User: The target is the cell division protein BolA from Gammaproteobacteria: METNQVETLLKDALSLDEIIVKANGSHYEVIAVGTCFDGLRRLKREQLIYGPLMDTIKDGTIHAVSIRAFTPDEWQKERKFILPQ

The starting binder is this nanobody: QVQLQESGGGLVQAGGSLKLSCTASGLSLRYFSTGWFRQIARKKREFVASISSYDGTTNYLDSVKGRFIISRDDAKNTLYLQMNSLKPEDTAVYYCAALAVFGNLDREEPYAYWGQGTQVTVSS

Predicted starting complex, target first:
């Protein structure tokens, strides 16, 4: 599955400010930024990402997903430690 | 920002019908399990009905089976509860809830987002 298809699916499901998807084989890394994560603990944030991807995980197209979900305020503080310089 | 807003509550005589609506913004409901809960005065919220995003299965509180119908219109991003043959014991504040991919949909804990509630009052 192309990374831009994953990005499109997540943007359709959620109001996100930013999304970055990387693939290494069938393993996908997702960084998502949005106010939808305000007040949610990590597990609930992960469920927001899994929901739109559930069908592709069930059919085996995506084998594993690594999720990092941030509010915009959290992202402002963390992006420089996560993105390549 | 995710918001859920209920509407359609009101006063109705026993035996009557009401249709509740819950419109979402910031979240596309089609991808998530959704449900209705109610709070009768001085009691904990109780489960009423749910739709699973996993397989589309609906579930109901036993006392409302056959009288209440949960449905969803994905184009309008709106969850509904059609309430028929209403009884005075159905009097409550009704809340819609969204997000549960995993967990027991008849419990509050799996749901991340909640509406503010709409009052339904059934007179005898």
């Amino acid at each position: 599955m192309e990374t831009n298809q994953v990005e499109t699916l997540l943007k359709d499901a959620l109001s996100l400010d930013e999304i970055i998807v990387k693939a290494n084989g069938s393993h996908y890394e997702v960084i998502a930024v949005g106010t939808c994560f305000d007040g949610l603990r990590r597990l609930k944030r992960e469920q927001l990402i899994y929901g739109p991807l559930m069908d592709t995980i069930k059919d085996g197209t995506i084998h594993a997903v690594s999720i990092r979900a941030f509010t915009p305020d959290e992202w402002q503080k963390e992006r420089k430690f996560i993105l390549p310089q | 920002q995710v918001q859920l807003q209920e509407s359609g509550g009101g006063l109705v005589q026993a035996g009557g019908s009401l249709k509740l609506s819950c419109t979402a913004s910031g979240l596309s409901l089609r991808y998530f399990s959704t449900g209705w809960f109610r709070q009768i005065a001085r009691k904990k919220r109780e489960f009423v009905a749910s739709i699973s995003s996993y397989d589309g299965t609906t579930n109901y509180l036993d006392s409302v089976k056959g009288r209440f119908i949960i449905s969803r219109d994905d184009a309008k991003n709106t969850l509904y509860l059609q309430m028929n043959s209403l009884k005075p014991e159905d009097t409550a504040v009704y809340y819609c809830a969204a997000l549960a991919v995993f967990g027991n949909l008849d419990r509050e804990e799996p749901y991340a987002y909640w509406g503010q509630g709409t009052q339904v009052t059934v007179s005898s």

Where does it sit?

Reply: It covers a mostly helical surface of BolA. With each chain numbered sequentially, not by an antibody scheme, CDR1 meets the target's Asp12 to Ser15, Leu48 and Pro52, while CDR2 reaches Lys58. CDR3 lies along Leu40, Lys44, Gln47, Leu48 and Met54, and the binder's N-terminus touches Thr35 and Cys36. Every structure here, and every gain, loss or tie, is computed rather than measured.

User: What happens in the first trial, S28N+Y31S+Y54F?

Reply: It comes out far behind the start in the prediction, with no reliable placement on BolA. Originally, binder Ser28 sits against target Ala13, Tyr31 hydrogen-bonds to Asp12 and touches Ala13 and Pro52, and Tyr54 meets Lys58. Losing the ring at 31 may be costly, but the changes can't be separated.

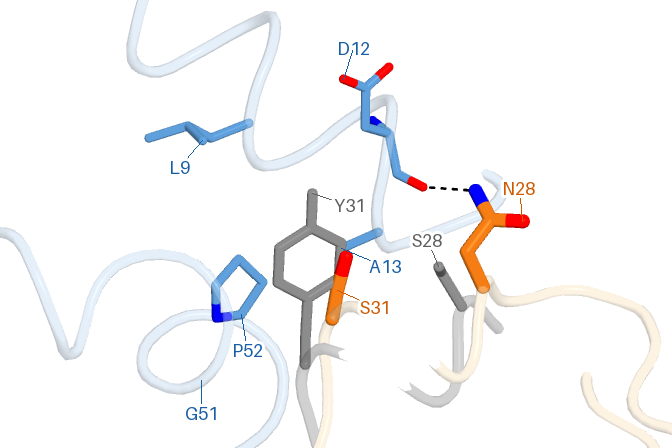
Y31S and S28N near target Asp12, Ala13 and Pro52, with old side chains gray, new ones orange and target residues blue. Here and below, any dashes link polar atoms that lie close in one sampled model; the text goes by what most predictions agree on, which may be fewer bonds.

User: And Y31H+F32L+Y54H?

Reply: This is predicted to weaken binding greatly, and the model cannot settle on a pose. Binder Phe32 normally rests on the target's Leu14, Leu48, Gly51 and Pro52. Shrinking both it and Tyr31 plausibly leaves that nonpolar patch poorly covered.

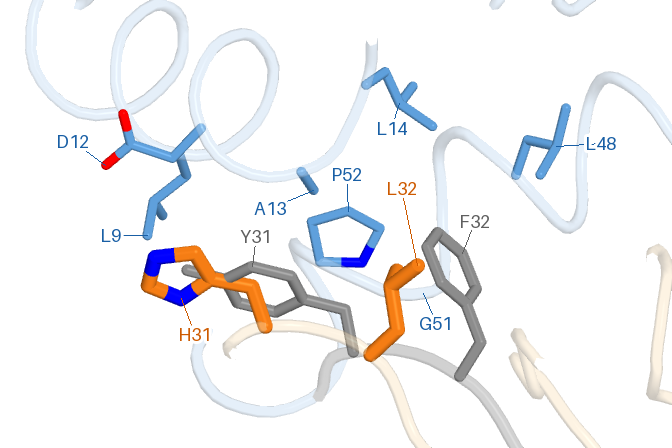
Y31H and F32L beside target Ala13, Leu14, Leu48 and Pro52.

User: What about S28G+Y54K+F102Y?

Reply: The predicted effect is about neutral, so the start stays. Binder Gly28 keeps the hydrogen bond to target Ala13, which needs only backbone atoms. Lys54 puts a like charge near target Lys58. Tyr102 still touches Met54 and leans on Gln47, but lacks the backbone hydrogen bond Phe102 makes there.

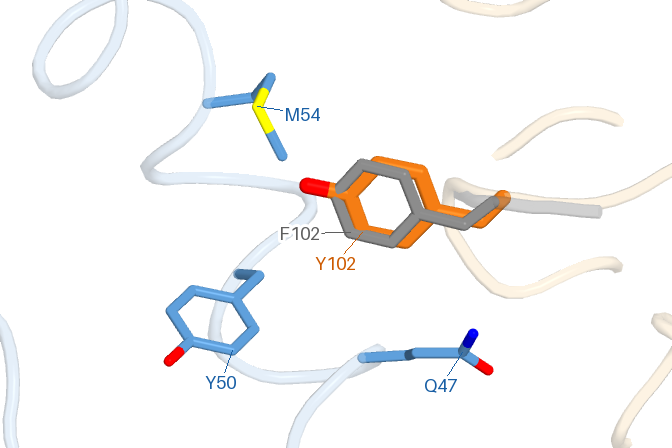
F102Y with target Gln47, Tyr50 and Met54.

User: How does Y54S+V101G+R107E fare?

Reply: It comes out ahead in the prediction and becomes the best design so far. Binder Ser54 lets go of target Lys58, Gly101 only grazes Gln47 where valine rested on it, and position 107 has no lasting contact before or after. Binder Leu99 leaves target Leu48, but Ala100 gains a backbone hydrogen bond there and touches Lys44, while Phe102 reaches Gly51. Removing the valine may let CDR3 resettle, though no change is tested alone.

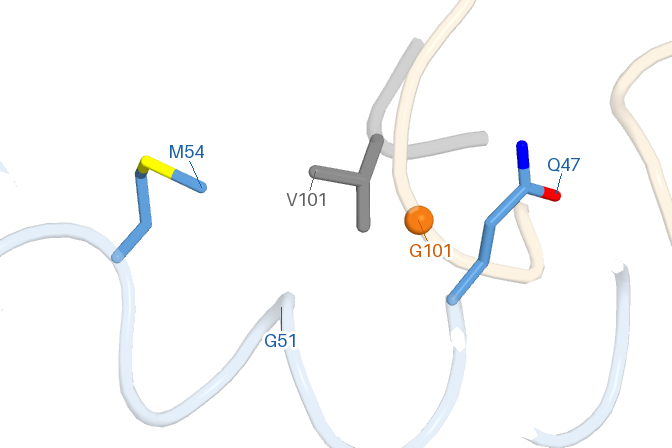
V101G near target Gln47, Gly51 and Met54.

User: Building on that, what does G26R+Y31N+G101S do?

Reply: It is computed to be strongly unfavorable and yields no trustworthy complex. In the best design so far, binder Gly26 bonds backbone to backbone with target Ser15, and Tyr31 spreads over Leu9, Asp12, Ala13 and Pro52. Asparagine probably can't cover as much, though the other changes may contribute.

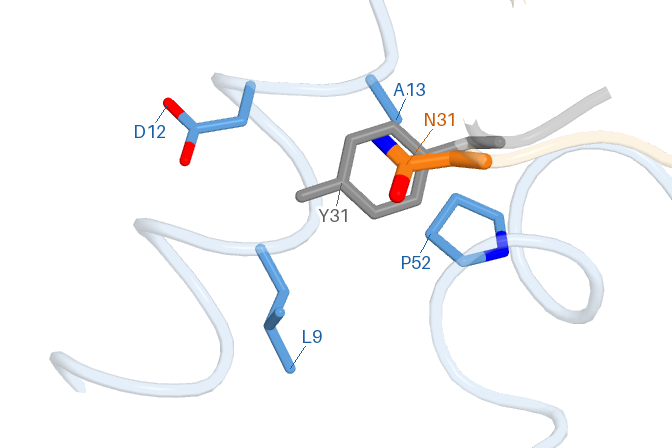
Y31N facing target Leu9, Asp12, Ala13 and Pro52.

User: And G26S+S28F+Y31K?

Reply: The predicted effect is strongly negative, with the binder's position left uncertain. Its Gly26 and Ser28 hold the CDR1 backbone against target Ser15 and Ala13, where larger residues may crowd. Lysine at 31 could pair with target Asp12 in principle, but lacks tyrosine's flat face.

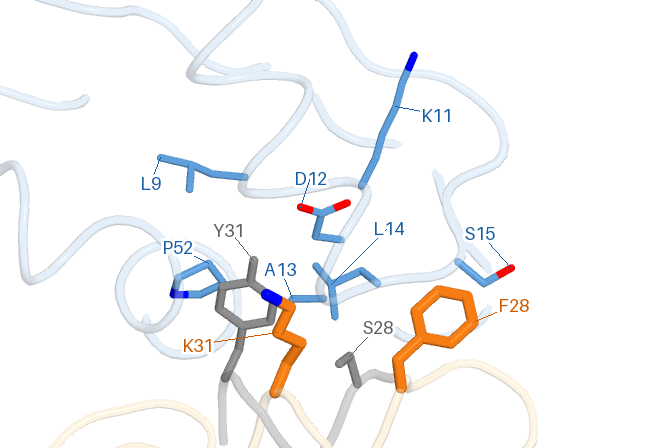
Y31K and S28F near target Asp12, Ala13, Ser15 and Pro52.

User: What does S28D do alone?

Reply: It is predicted to weaken binding sharply, and no dependable pose remains. Binder Ser28 sits against target Ala13 and bonds to its backbone. Aspartate would bring a negative charge close to target Asp12, so repulsion or the cost of burying that charge is a plausible cause.

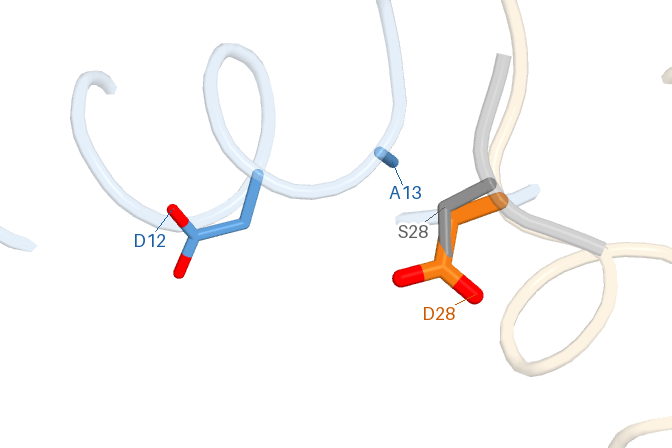
S28D next to target Asp12 and Ala13.

User: And F102Y alone?

Reply: It comes out about level in the prediction and isn't kept. Binder Phe102 lies on the target's Tyr50, Gly51 and Met54, whereas tyrosine retains only Met54. The added hydroxyl finds no steady partner and seems to offer nothing.

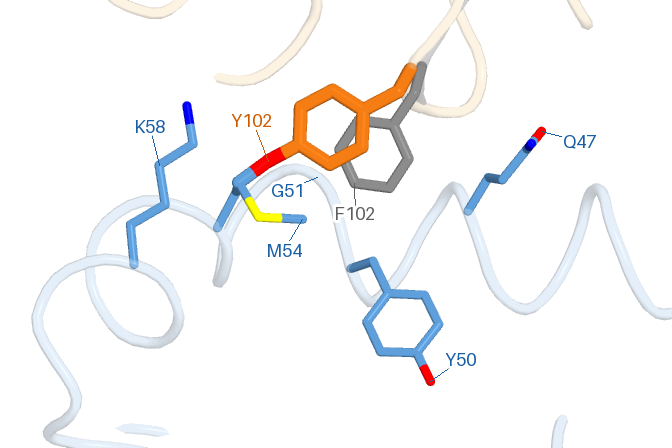
F102Y with target Tyr50, Gly51 and Met54.

User: What comes of F32Y+A112N+Y113I?

Reply: The computed effect is roughly neutral, so the best design so far stands. Binder Tyr32 hydrogen-bonds to the backbone of target Leu48 but leaves Ala13 and Leu14. Asn112 trades contact with Leu40 for hydrogen bonds to Lys44 and Gln47. Ile113 loses tyrosine's bond to Cys36 and most of its contact with Leu40 and Leu48, and binder Ala100 shifts to Gln47. Gains and losses may cancel.

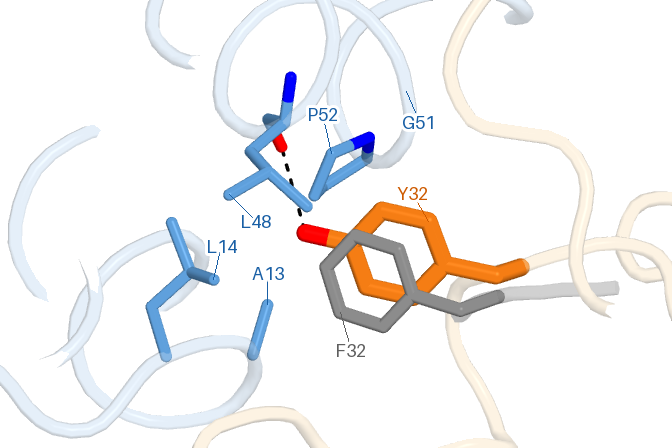
F32Y among target Ala13, Leu14, Leu48 and Pro52.

User: What if S28D+F102Y are combined?

Reply: The pair falls far behind in the prediction, with no credible docking. Since F102Y alone is about neutral and S28D alone does comparable damage, the aspartate facing target Ala13 is the likely cause.

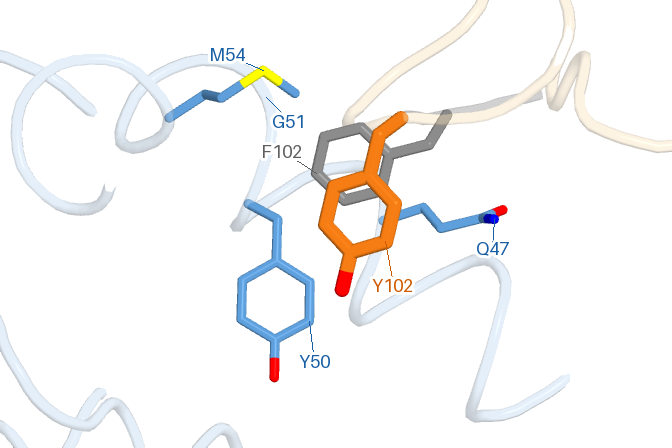
F102Y near target Gln47, Tyr50, Gly51 and Met54.

User: How about A100H+F102V+A112F?

Reply: These are computed to be very unfavorable, and the pose is unresolved. Binder Ala100 lies close against target Lys44 and Leu48, and Ala112 against Leu40, so rings may not fit as well. Valine at 102 also offers less surface to Tyr50 and Met54. Any of these could matter.

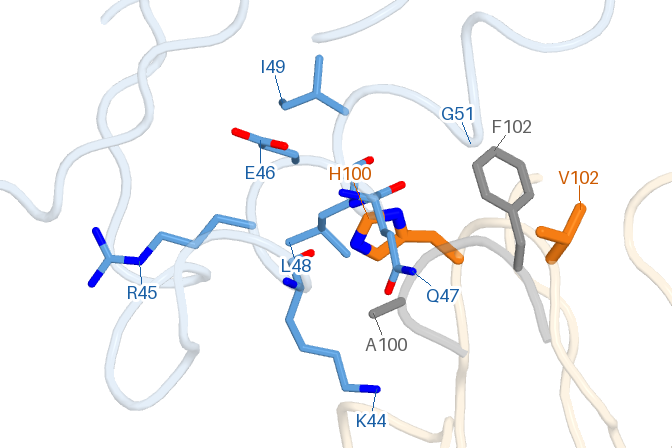
A100H and F102V near target Lys44, Gln47, Leu48 and Gly51, with the variant laid onto the earlier design's pose.

User: And S28P+F32Y+G101T?

Reply: Binding is predicted to be much weaker, and no convincing arrangement emerges. Proline has no backbone NH and restricts the loop, which could disturb the pairing of binder position 28 with target Ala13. Tyr32 appeared earlier in a neutral combination, and Thr101 adds bulk near target Gln47, but neither is isolated.

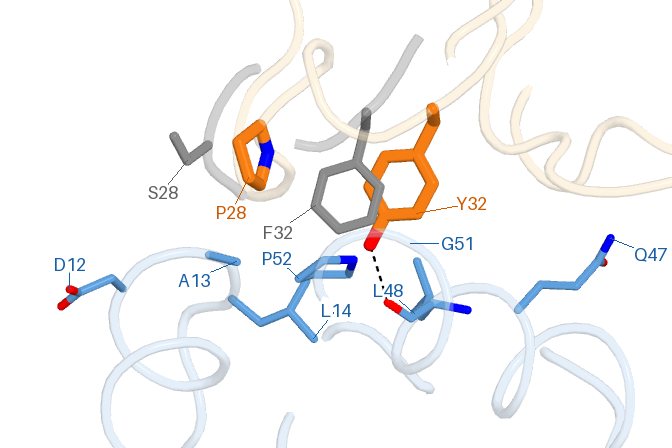
F32Y and S28P near target Ala13, Leu14, Leu48 and Pro52.

User: What does L29F+L99G do?

Reply: The predicted effect is positive, making this the best design so far. Neither binder leucine has a steady target contact beforehand; afterwards Phe29 has none, and Gly99 only brushes Leu48. Binder Leu27 gains contact with target Leu14, while Ala100 loses Lys44 and Leu48, and Phe102 loses Gly51. The contacts don't readily explain the gain, which may come from altered loop shape.

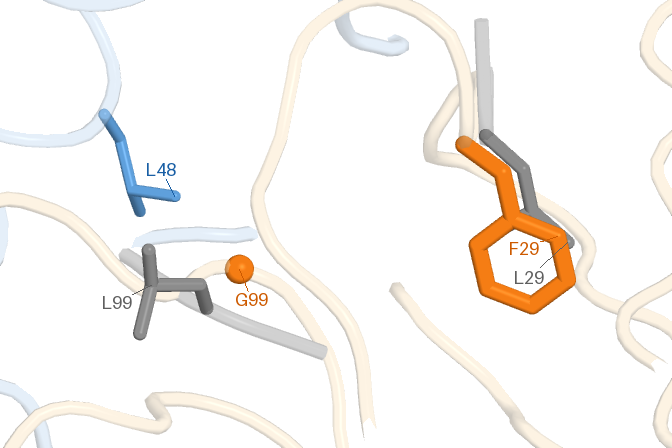
L99G and L29F, with target Leu48.

User: From there, what about F32W+G101T+A112G?

Reply: It ends up far behind in the prediction, without a well-defined pose. Binder Phe32 nestles among target Ala13, Leu14, Leu48 and Pro52, where tryptophan may be too large. Glycine at 112 also removes the methyl group facing Leu40 and Lys44, and threonine replaces a Gly101 that has no steady contact.

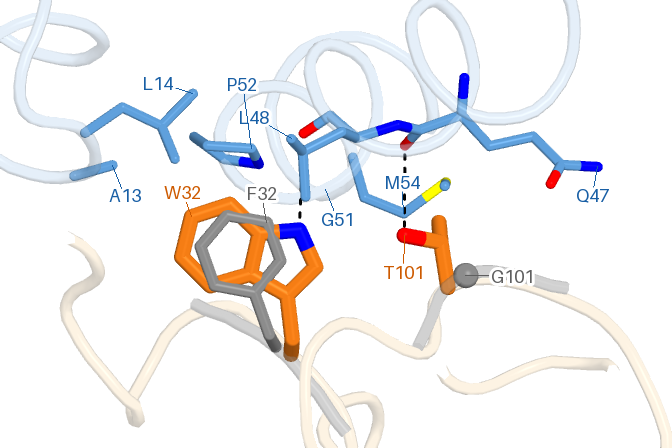
F32W and G101T near target Leu14, Gln47, Leu48 and Pro52.

User: And G101S by itself?

Reply: It is predicted to strengthen binding and is carried forward. Where glycine has no lasting contact, binder Ser101 hydrogen-bonds to the backbone of target Gln47, and neighboring Phe102 now touches Gln47 too. A small polar side chain seems to reach the helix without crowding it. This suggests that the loss with G26R+Y31N+G101S owes more to its CDR1 changes, though the background differs.

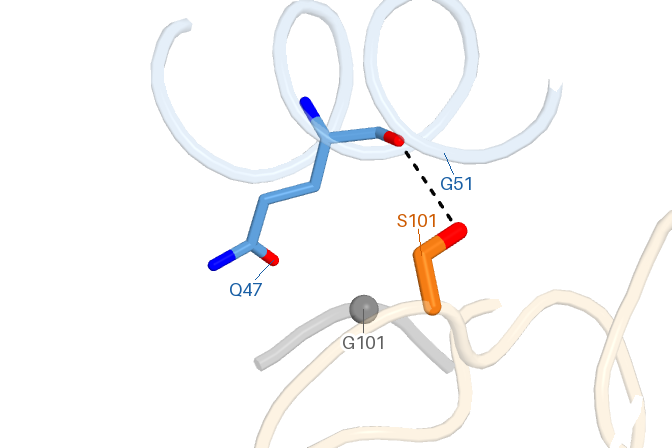
G101S beside target Gln47 and Gly51.

User: What follows from Y31D+F102Y?

Reply: The predicted effect is heavily negative, and the binder can't be placed with confidence. F102Y was about neutral in an earlier background, which points to position 31. Aspartate there removes the ring covering target Leu9, Ala13 and Pro52 and sets a like charge near Asp12.

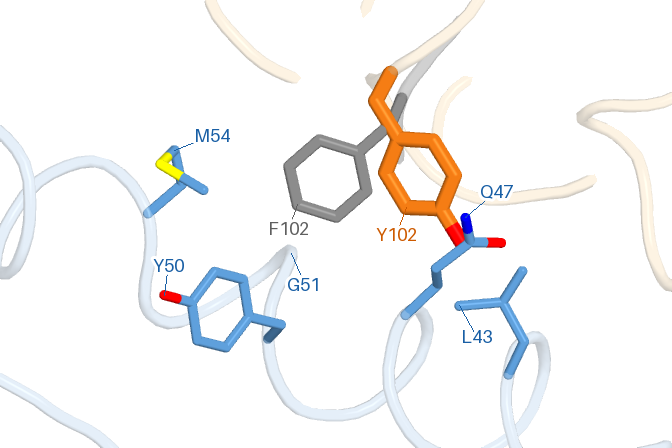
F102Y near target Gln47, Tyr50, Gly51 and Met54, with the variant laid onto the earlier design's pose.

User: How does G26D+F32W turn out?

Reply: It is computed to be highly unfavorable, again with no secure pose. Aspartate adds charge and limits backbone freedom where binder Gly26 meets target Ser15, while tryptophan may overfill the space by Leu14 and Leu48. Either could be responsible.

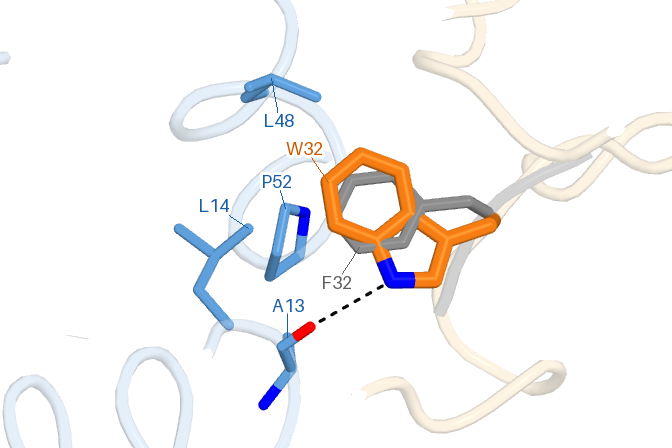
F32W among target Ala13, Leu14, Leu48 and Pro52.

User: And G26L+A112F?

Reply: This comes out far behind in the prediction, although a pose is retained. Binder Leu26 keeps the backbone bond to target Ser15 and adds side-chain contact. Phe112 extends alanine's reach from Lys44 and Leu48 to Leu40 and Gln47, and binder Ala100 also meets Gln47. However, Leu27 leaves target Leu14 and Ser101 loses its bond to Gln47. The added bulk may be displacing more useful contacts.

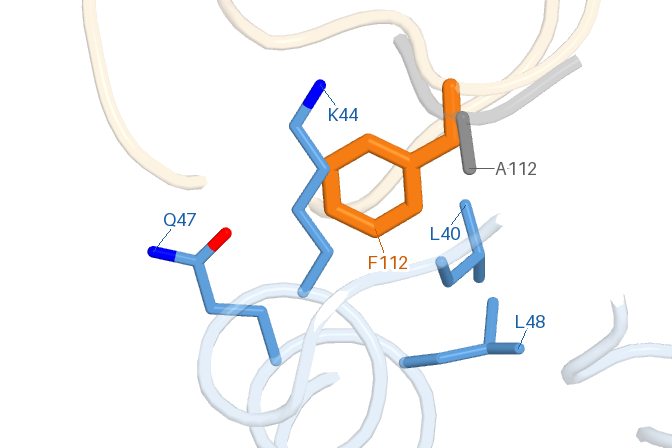
A112F against target Leu40, Lys44, Gln47 and Leu48.

User: What about G99I+S101V?

Reply: Together they are predicted to weaken binding substantially. Binder Ile99 rests on target Leu48, and Val101 touches Gly51, but valine has no hydroxyl to keep serine's bond to Gln47. Binder Ala112 also loses target Lys44. The extra nonpolar contact apparently doesn't compensate.

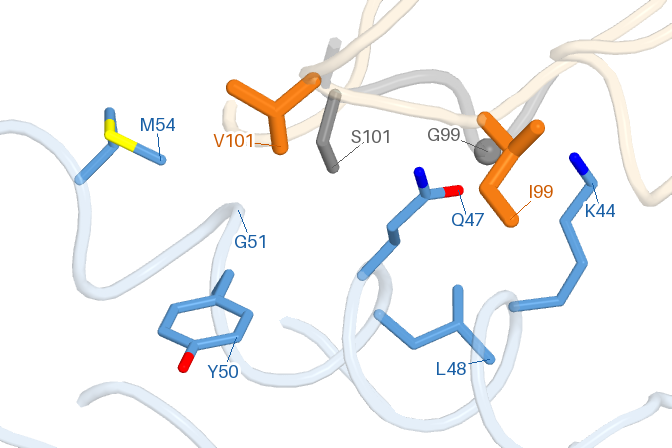
S101V and G99I near target Lys44, Gln47, Leu48 and Gly51.

User: Which design is best overall?

Reply: The one carrying L29F+Y54S+L99G+V101S+R107E, which comes out far ahead of the start in the prediction, with a confidently modelled interface: QVQLQESGGGLVQAGGSLKLSCTASGLSFRYFSTGWFRQIARKKREFVASISSSDGTTNYLDSVKGRFIISRDDAKNTLYLQMNSLKPEDTAVYYCAAGASFGNLDEEEPYAYWGQGTQVTVSS

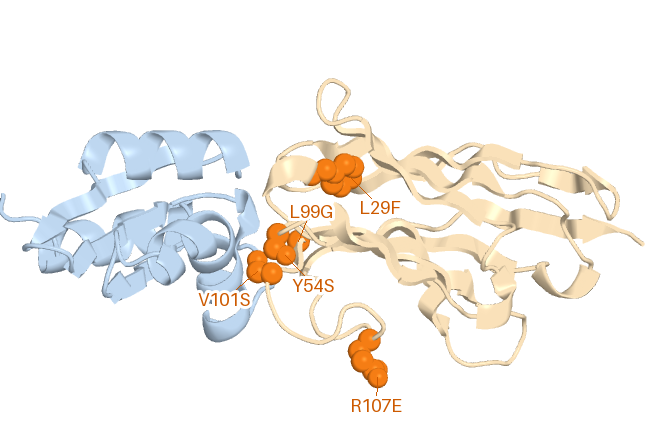
The whole final complex, with the target pale blue, the binder pale orange and side chains that differ from the start as orange spheres.

User: So what does this target want from a binder?

Reply: The predictions favor a CDR1 that lies close against BolA. Binder Gly26 and a small, uncharged residue at 28 pair with the backbone of target Ser15 and Ala13, and Leu27 touches Leu14. Tyr31 and Phe32 cover the largely nonpolar patch of Leu9, Ala13, Leu14, Leu48 and Pro52.

In CDR3, they favor glycine at 99, serine at 101 to bond with the target's Gln47 backbone, and phenylalanine or tyrosine at 102 over Met54. Binder Glu109 forms a salt bridge with target Lys44, Ala112 sits against Lys44 and Leu48, and Tyr113 covers Leu40 and Leu48 while bonding to Cys36. The CDR2 contact with target Lys58 appears dispensable.

The clearest thing to avoid is aspartate at 28, near target Asp12. Replacing Gly26 or Tyr31, or putting tryptophan at 32 or phenylalanine at 112, also goes with large predicted losses, though only ever alongside other changes. Overall, the predictions favor keeping the aromatic anchors and surrounding them with small residues that let the loops approach the target.